Fitting an antibody Fv to a DUF3768 domain-containing protein

The site on this DUF3768 domain-containing protein posed a problem of mixed chemistry. Prolines, aromatic rings and an isoleucine lay among several glutamates and a lysine, spread over helices, strands and loops. Covering nonpolar surface is generally favorable, but stripping water from nearby charges is costly, and a binder had to balance the two.

Target sequence: MTTTAQTDCGESGTNGATEAMRRVSIIGKQNDRYRSTLNGDAEIKGKIVTTPGIRENGPDFLMAALRAVRDFKEFSSDNDPYNEHEFGSVEVMGIKIFWKIDIYDAAYQYGSSKPADPSQSRRVLTLMLPIEY

Starting antibody Fv: VH: EVQLQESGPSLVKPSQTLSLTCSVTGDSVRRNGWSWIRKFPGNKLEYMGYIYPDGETYYHPSLKSRISITRDTSKNQHYLQLSSVTTEDTATYYCANTNKGYWGEGTLVTVSA VL: DIVLTQSPATLSVTPGDSVSLSCRASQSVGSLLHWYQQKSHESPRLLIKYASERMSGIPSRFSGSGSGTDFTLSINSVETEDFGMYFCQQISTDLATFGGGTKLEIK

Binder residues carry the prefix H: for the heavy chain or L: for the light chain, and unprefixed residues belong to the target. Numbering is sequential along each chain and follows no antibody scheme. All structures and binding effects described here were computed, not measured. Each mutant was built on the best design so far, called the reference, and compared with it.

Mutant 1. The binder with L:Y50F/L:A96M was predicted to underperform the reference by a wide margin. In CDR-L2, L:Y50 had rested against target P52 and hydrogen-bonded to E132, while L:A96 in CDR-L3 had only grazed I131. Phenylalanine removed the tyrosine hydroxyl, and methionine added bulk. Either could have hurt, but the mutant could not be placed reliably on the target, so there were no new contacts to inspect. The starting design remained the reference.

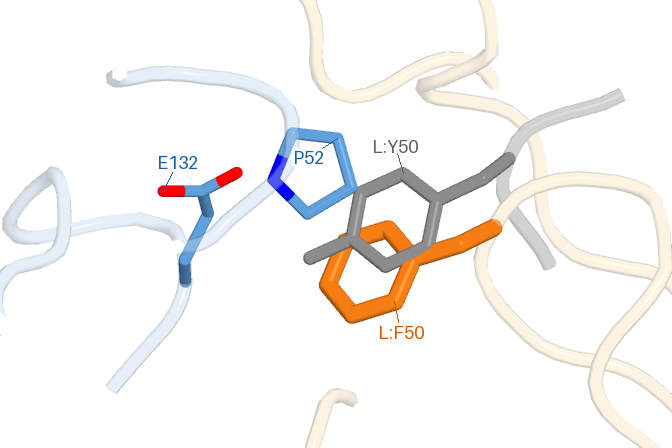
L:Y50F beside target P52 and E132, with the old side chain in gray, the new one in orange and target residues in blue. Only one of the repeated predictions is pictured each time, with dashes for its possible hydrogen bonds; the text counts only contacts that most of the models share.

Mutant 2. With H:P53R, the binder ranked above the reference in predicted binding. The CDR-H2 proline had lain against target F87, F98 and Y133. Arginine still packed against F87 and Y133, and it added a salt bridge to E86 and a hydrogen bond to Y133. H:R31 also gained a salt bridge to E86. Arginine probably suited this spot because its hydrocarbon stem could cover aromatic rings while its charged tip reached an acid. The substitution was carried forward.

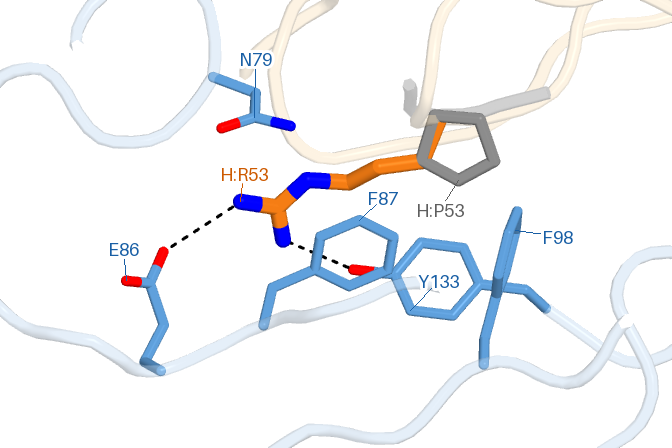
H:P53R among target N79, E86, F87, F98 and Y133.

Mutant 3. Next came H:R30V/H:R53S/L:Y50F, and computed binding worsened sharply. H:R30 in CDR-H1 had leaned on target P81, H:R53 had engaged E86 and the aromatic patch, and L:Y50 had bonded to E132. The mutant gave up two positive charges near an acidic surface, along with the tyrosine hydroxyl. No trustworthy bound structure emerged, and the loss could not be divided among the substitutions. All three were discarded.

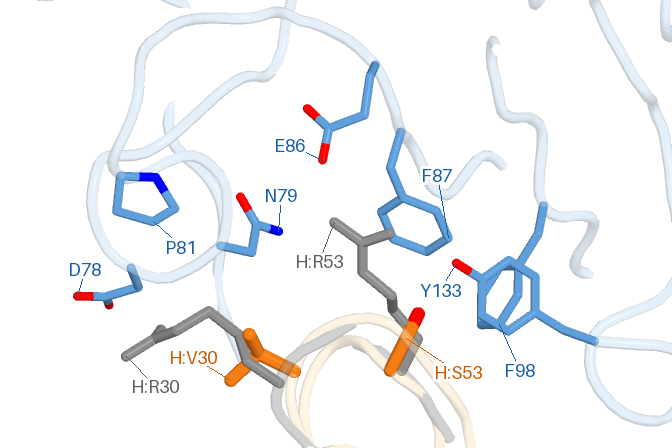
H:R53S and H:R30V laid onto the earlier design's pose, near target P81, E86, F87, F98 and Y133.

Mutant 4. When L:Y50F was examined alone, the result was a large predicted loss relative to the reference. Phenylalanine preserved the ring contact with target P52 but could not hydrogen-bond to E132. Because the two side chains differ only by a hydroxyl, this comparison was unusually clean: the likely cost was a glutamate left at the interface without its partner. That alone could have accounted for mutants 1 and 3, though it did not clear their other substitutions. Tyrosine stayed.

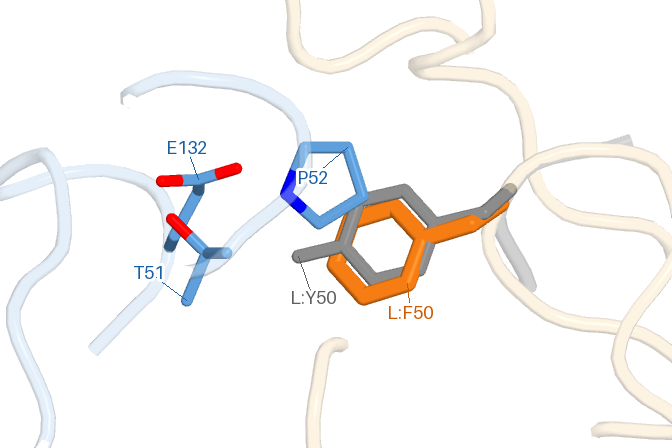
L:Y50F with target T51, P52 and E132.

Mutant 5. Swapping in H:Y52A left the Fv a stronger predicted binder. The CDR-H2 tyrosine had touched target F98, P130 and I131, whereas alanine reached only F98. Nearby, H:Y50 traded a hydrogen bond to the backbone of Y133 for one to the backbone of I131. The contacts did not readily explain the gain, although the large ring may have crowded its neighbors. Alanine joined the reference.

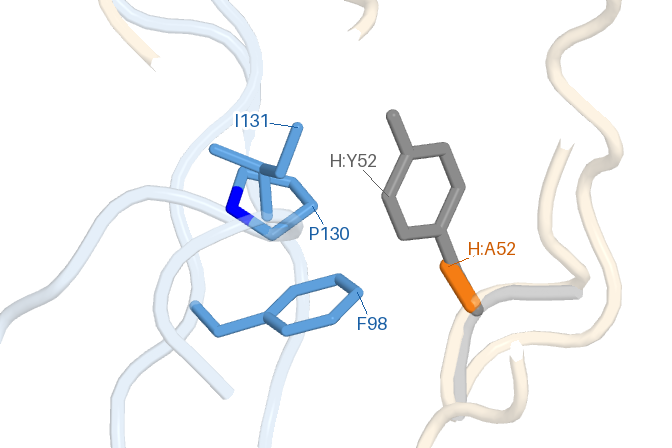
H:Y52A facing target F98, P130 and I131.

Mutant 6. Modeling suggested that, upon L:G30V, the binder lost affinity for the target. The CDR-L1 glycine had only brushed target E56, and valine pressed against it. The added contact put a nonpolar group beside a carboxylate, which may have hindered its hydration. A branched residue might also have strained a loop suited to glycine. The substitution was dropped.

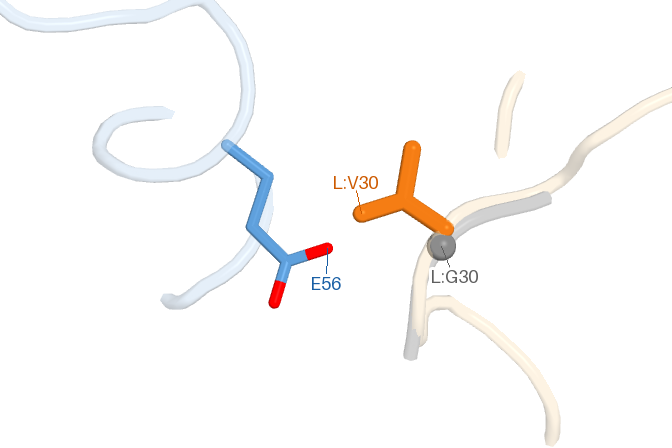
L:G30V next to target E56.

Mutant 7. The binder with H:N32G/L:L32Y/L:Y50D fell far short of the reference in predicted binding. H:N32 had made only marginal contact with target Y133, but L:L32 had covered P52, G53 and E56 on a helix. Tyrosine may have been too large there, and aspartate at L:Y50 replaced the partner of E132 with a like charge. With no reliable model of the complex, both explanations remained conjecture. The reference was unchanged.

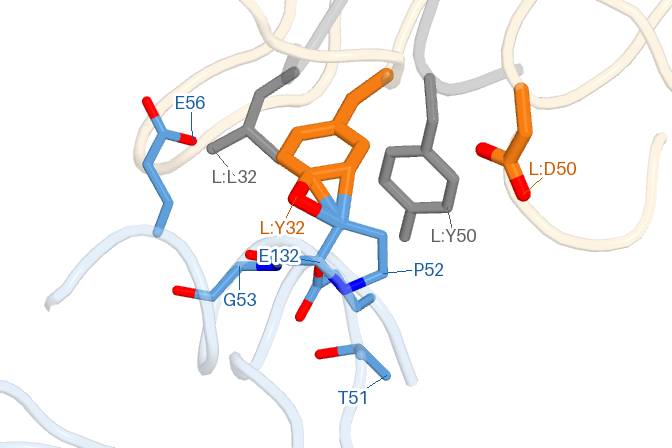
L:L32Y and L:Y50D with target T51, P52, G53, E56 and E132.

Mutant 8. With H:R53I/H:Y58A/L:D94N, the design was expected to rank below the reference as a binder. Isoleucine retained packing against target F87, F98 and Y133 but lost the salt bridge to E86 and the hydrogen bond to Y133. The faint contacts of H:Y58 with K96 and P130, and of L:D94 with I131, disappeared. So did the links from H:R31 to E86, H:Y50 to I131 and H:D54 to S89. A new backbone hydrogen bond between H:G33 and Y133 apparently did not compensate for this thinner polar network. None of the substitutions was kept.

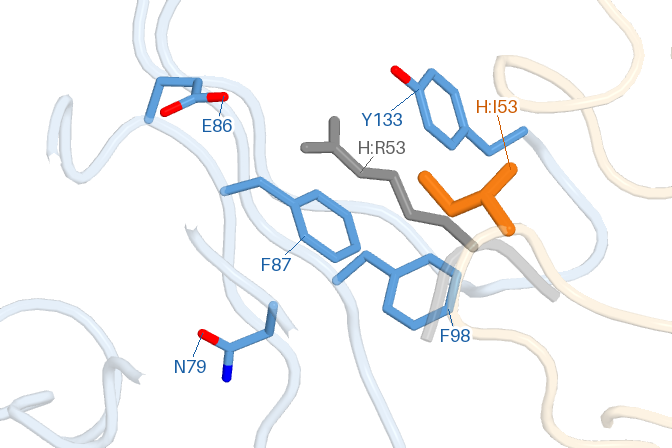
H:R53I among target N79, E86, F87, F98 and Y133.

Mutant 9. For H:T98N/H:K100R/L:D94N, the predicted consequence was improved binding. Neither CDR-H3 position had held a steady target contact, and H:N98 still had none. H:R100 came close to target K100, a pairing of like charges that would ordinarily be unfavorable. In CDR-L3, L:N94 grazed I131 just as aspartate had. The contacts did not explain the improvement, and all three substitutions went forward together.

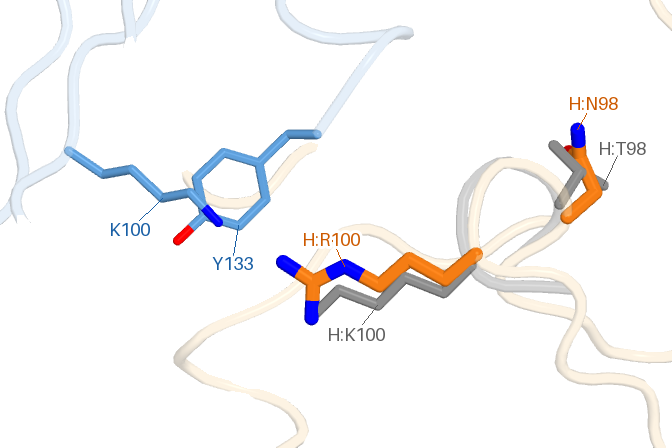
H:K100R and H:T98N with target K100 and Y133.

Mutant 10. Binding was computed for H:Y58A/H:N99T, and the result was a loss relative to the reference. Threonine reproduced the asparagine's packing against target E132 and its hydrogen bond to that residue's backbone. Alanine gave up the light contacts with K96 and P130. Elsewhere in CDR-H2, H:E56 lost its salt bridge to K96, H:D54 its packing against K96, and H:Y50 its bond to I131. This suggested that H:Y58 helped position its neighbors, though it was not changed alone. The pair was rejected.

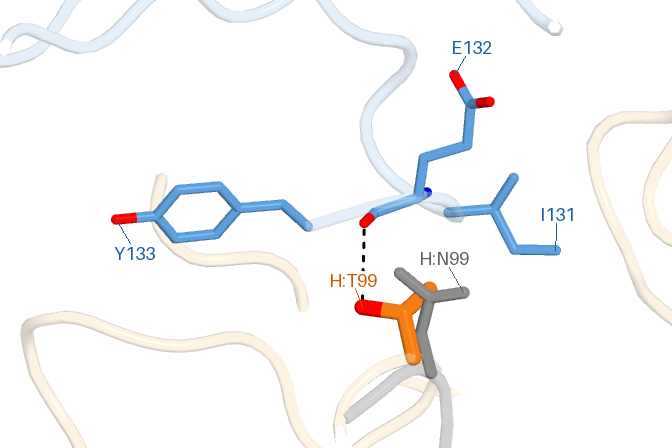
H:N99T beside target I131, E132 and Y133.

Mutant 11. Introducing H:Y58A/H:N99T/L:S52D left a weaker predicted binder. Neither serine nor aspartate at the CDR-L2 position engaged the target steadily. H:T99 packed against E132, this time without the backbone hydrogen bond. Removal of the H:Y58 ring again coincided with loss of the H:Y50 bond to I131 and of H:D54 packing against K96, consistent with a supporting role. The reference stood.

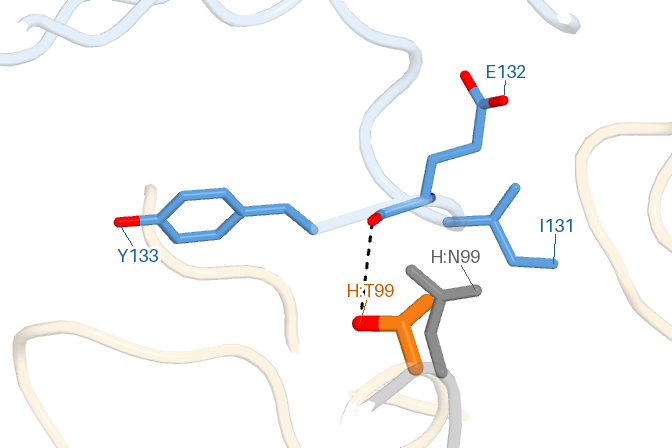
H:N99T with target I131, E132 and Y133.

Mutant 12. Modeling suggested that, upon H:N99T/H:G101I, the binder gained affinity. Threonine lost the backbone hydrogen bond to target E132 and only skimmed E132 and Y133, while isoleucine, like the glycine before it, made no steady contact. The gains appeared elsewhere: H:N98 now hydrogen-bonded to the backbones of P130 and Y133, and framework residue H:Y47 packed against I131. The pair plausibly reshaped CDR-H3 so that the asparagine introduced earlier could reach the target. Neither substitution could be credited alone, and both were retained.

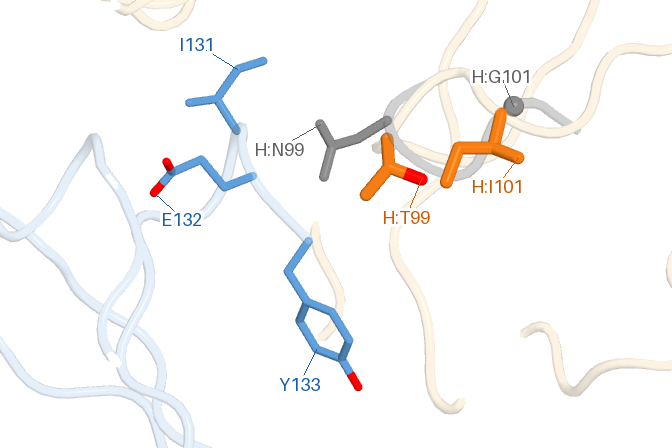
H:N99T and H:G101I with target I131, E132 and Y133.

Mutant 13. The binder with H:R53G was predicted to underperform the reference. Glycine lost the arginine's bonds to target E86 and Y133 and made only glancing contact with F87 and F98. H:R31 came to rest on F87 but lost its salt bridge to E84 and its backbone hydrogen bond to Y133. H:G33 gained a backbone bond to Y133, apparently too little to replace the missing interactions. Arginine was kept.

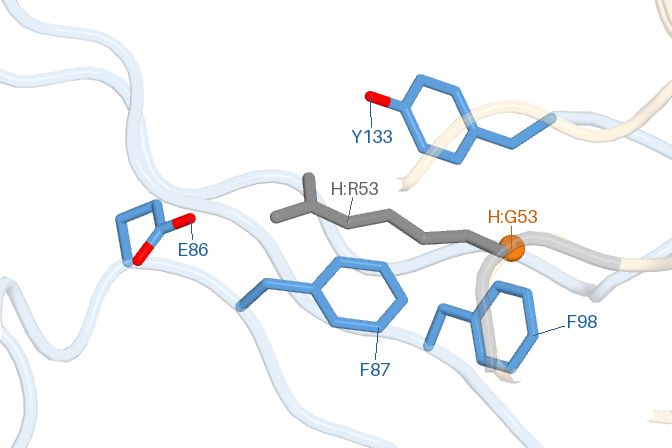
H:R53G near target E86, F87, F98 and Y133.

Mutant 14. With H:R53I alone, the binder ranked far below the reference in predicted affinity. Isoleucine covered target F87, F98 and Y133 but offered no polar group to E86 or Y133. H:R31 lost its salt bridge to E84, and H:D54 lost its contacts with S89. Proline, glycine and isoleucine had now each fared worse than arginine in a single-substitution comparison, which suggested that this position needed charge and hydrogen bonding as well as packing. Isoleucine was discarded.

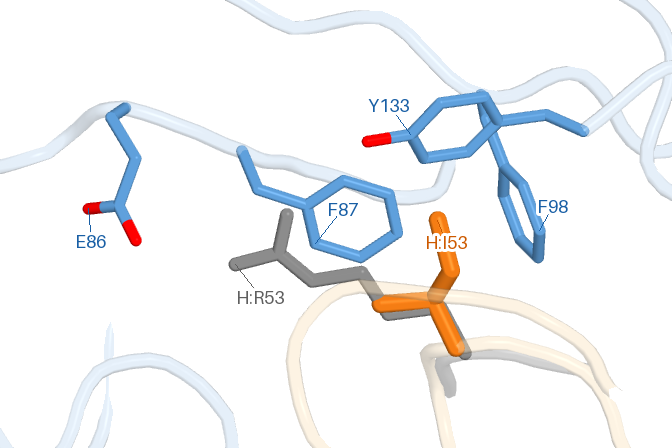
H:R53I with target E86, F87, F98 and Y133.

Mutant 15. Swapping in H:Y50S left the Fv about as good a predicted binder as the reference. This heavy-chain tyrosine had packed against target P130 and I131 and hydrogen-bonded to the I131 backbone. Serine made no steady contact, and H:Y47 also parted from I131. The contacts did not explain why these losses cost so little. With no gain to adopt, the reference kept its tyrosine.

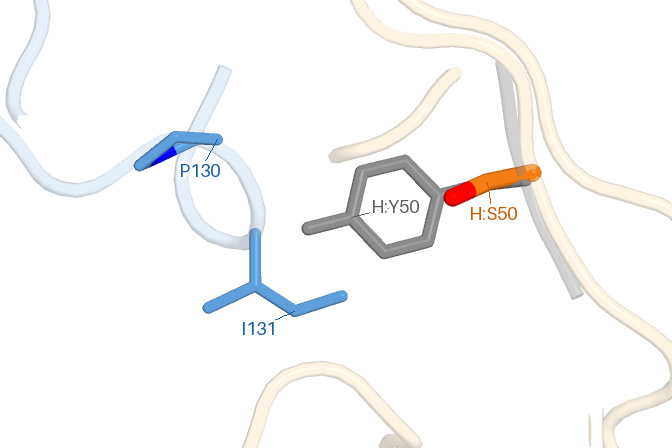
H:Y50S beside target P130 and I131.

The best design overall was mutant 12, which carried H:Y52A/H:P53R/H:T98N/H:N99T/H:K100R/H:G101I/L:D94N. It was predicted to bind far better than the starting Fv, and its interface was modeled with confidence.

Final sequence: VH: EVQLQESGPSLVKPSQTLSLTCSVTGDSVRRNGWSWIRKFPGNKLEYMGYIARDGETYYHPSLKSRISITRDTSKNQHYLQLSSVTTEDTATYYCANNTRIYWGEGTLVTVSA VL: DIVLTQSPATLSVTPGDSVSLSCRASQSVGSLLHWYQQKSHESPRLLIKYASERMSGIPSRFSGSGSGTDFTLSINSVETEDFGMYFCQQISTNLATFGGGTKLEIK

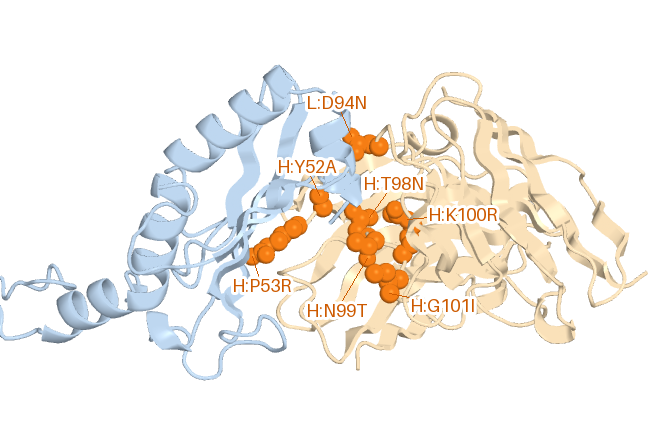
The whole final complex, with the target in pale blue, the binder in pale orange and the side chains that differ from the start as orange spheres.

Taken together, the predictions favored side chains that covered the target's nonpolar surface while also partnering a neighboring glutamate. The clearest cases were H:R53, which lay on F87 and Y133 while bridging to E86, and L:Y50, which lay on P52 while bonding to E132. They also favored the small H:A52 over tyrosine, and a CDR-H3 in which H:N98 reached the backbone at the target's C-terminal end.

Other modeled contacts completed the interface, though none was tested alone. H:R31 paired with E84 and E86, the acidic H:D54 and H:E56 met K96, and L:S31 hydrogen-bonded to target E56. Nonpolar L:L32 covered the helix at P52, and L:I91 covered I131.

The predictions argued against removing the L:Y50 hydroxyl, replacing H:R53 with a small or purely nonpolar residue, or putting valine at L:G30. Less certainly, they disfavored trimming H:Y58 to alanine. Contact alone was a poor guide to importance: predicted binding tolerated the loss of the whole H:Y50 ring, yet fell sharply without one oxygen on L:Y50.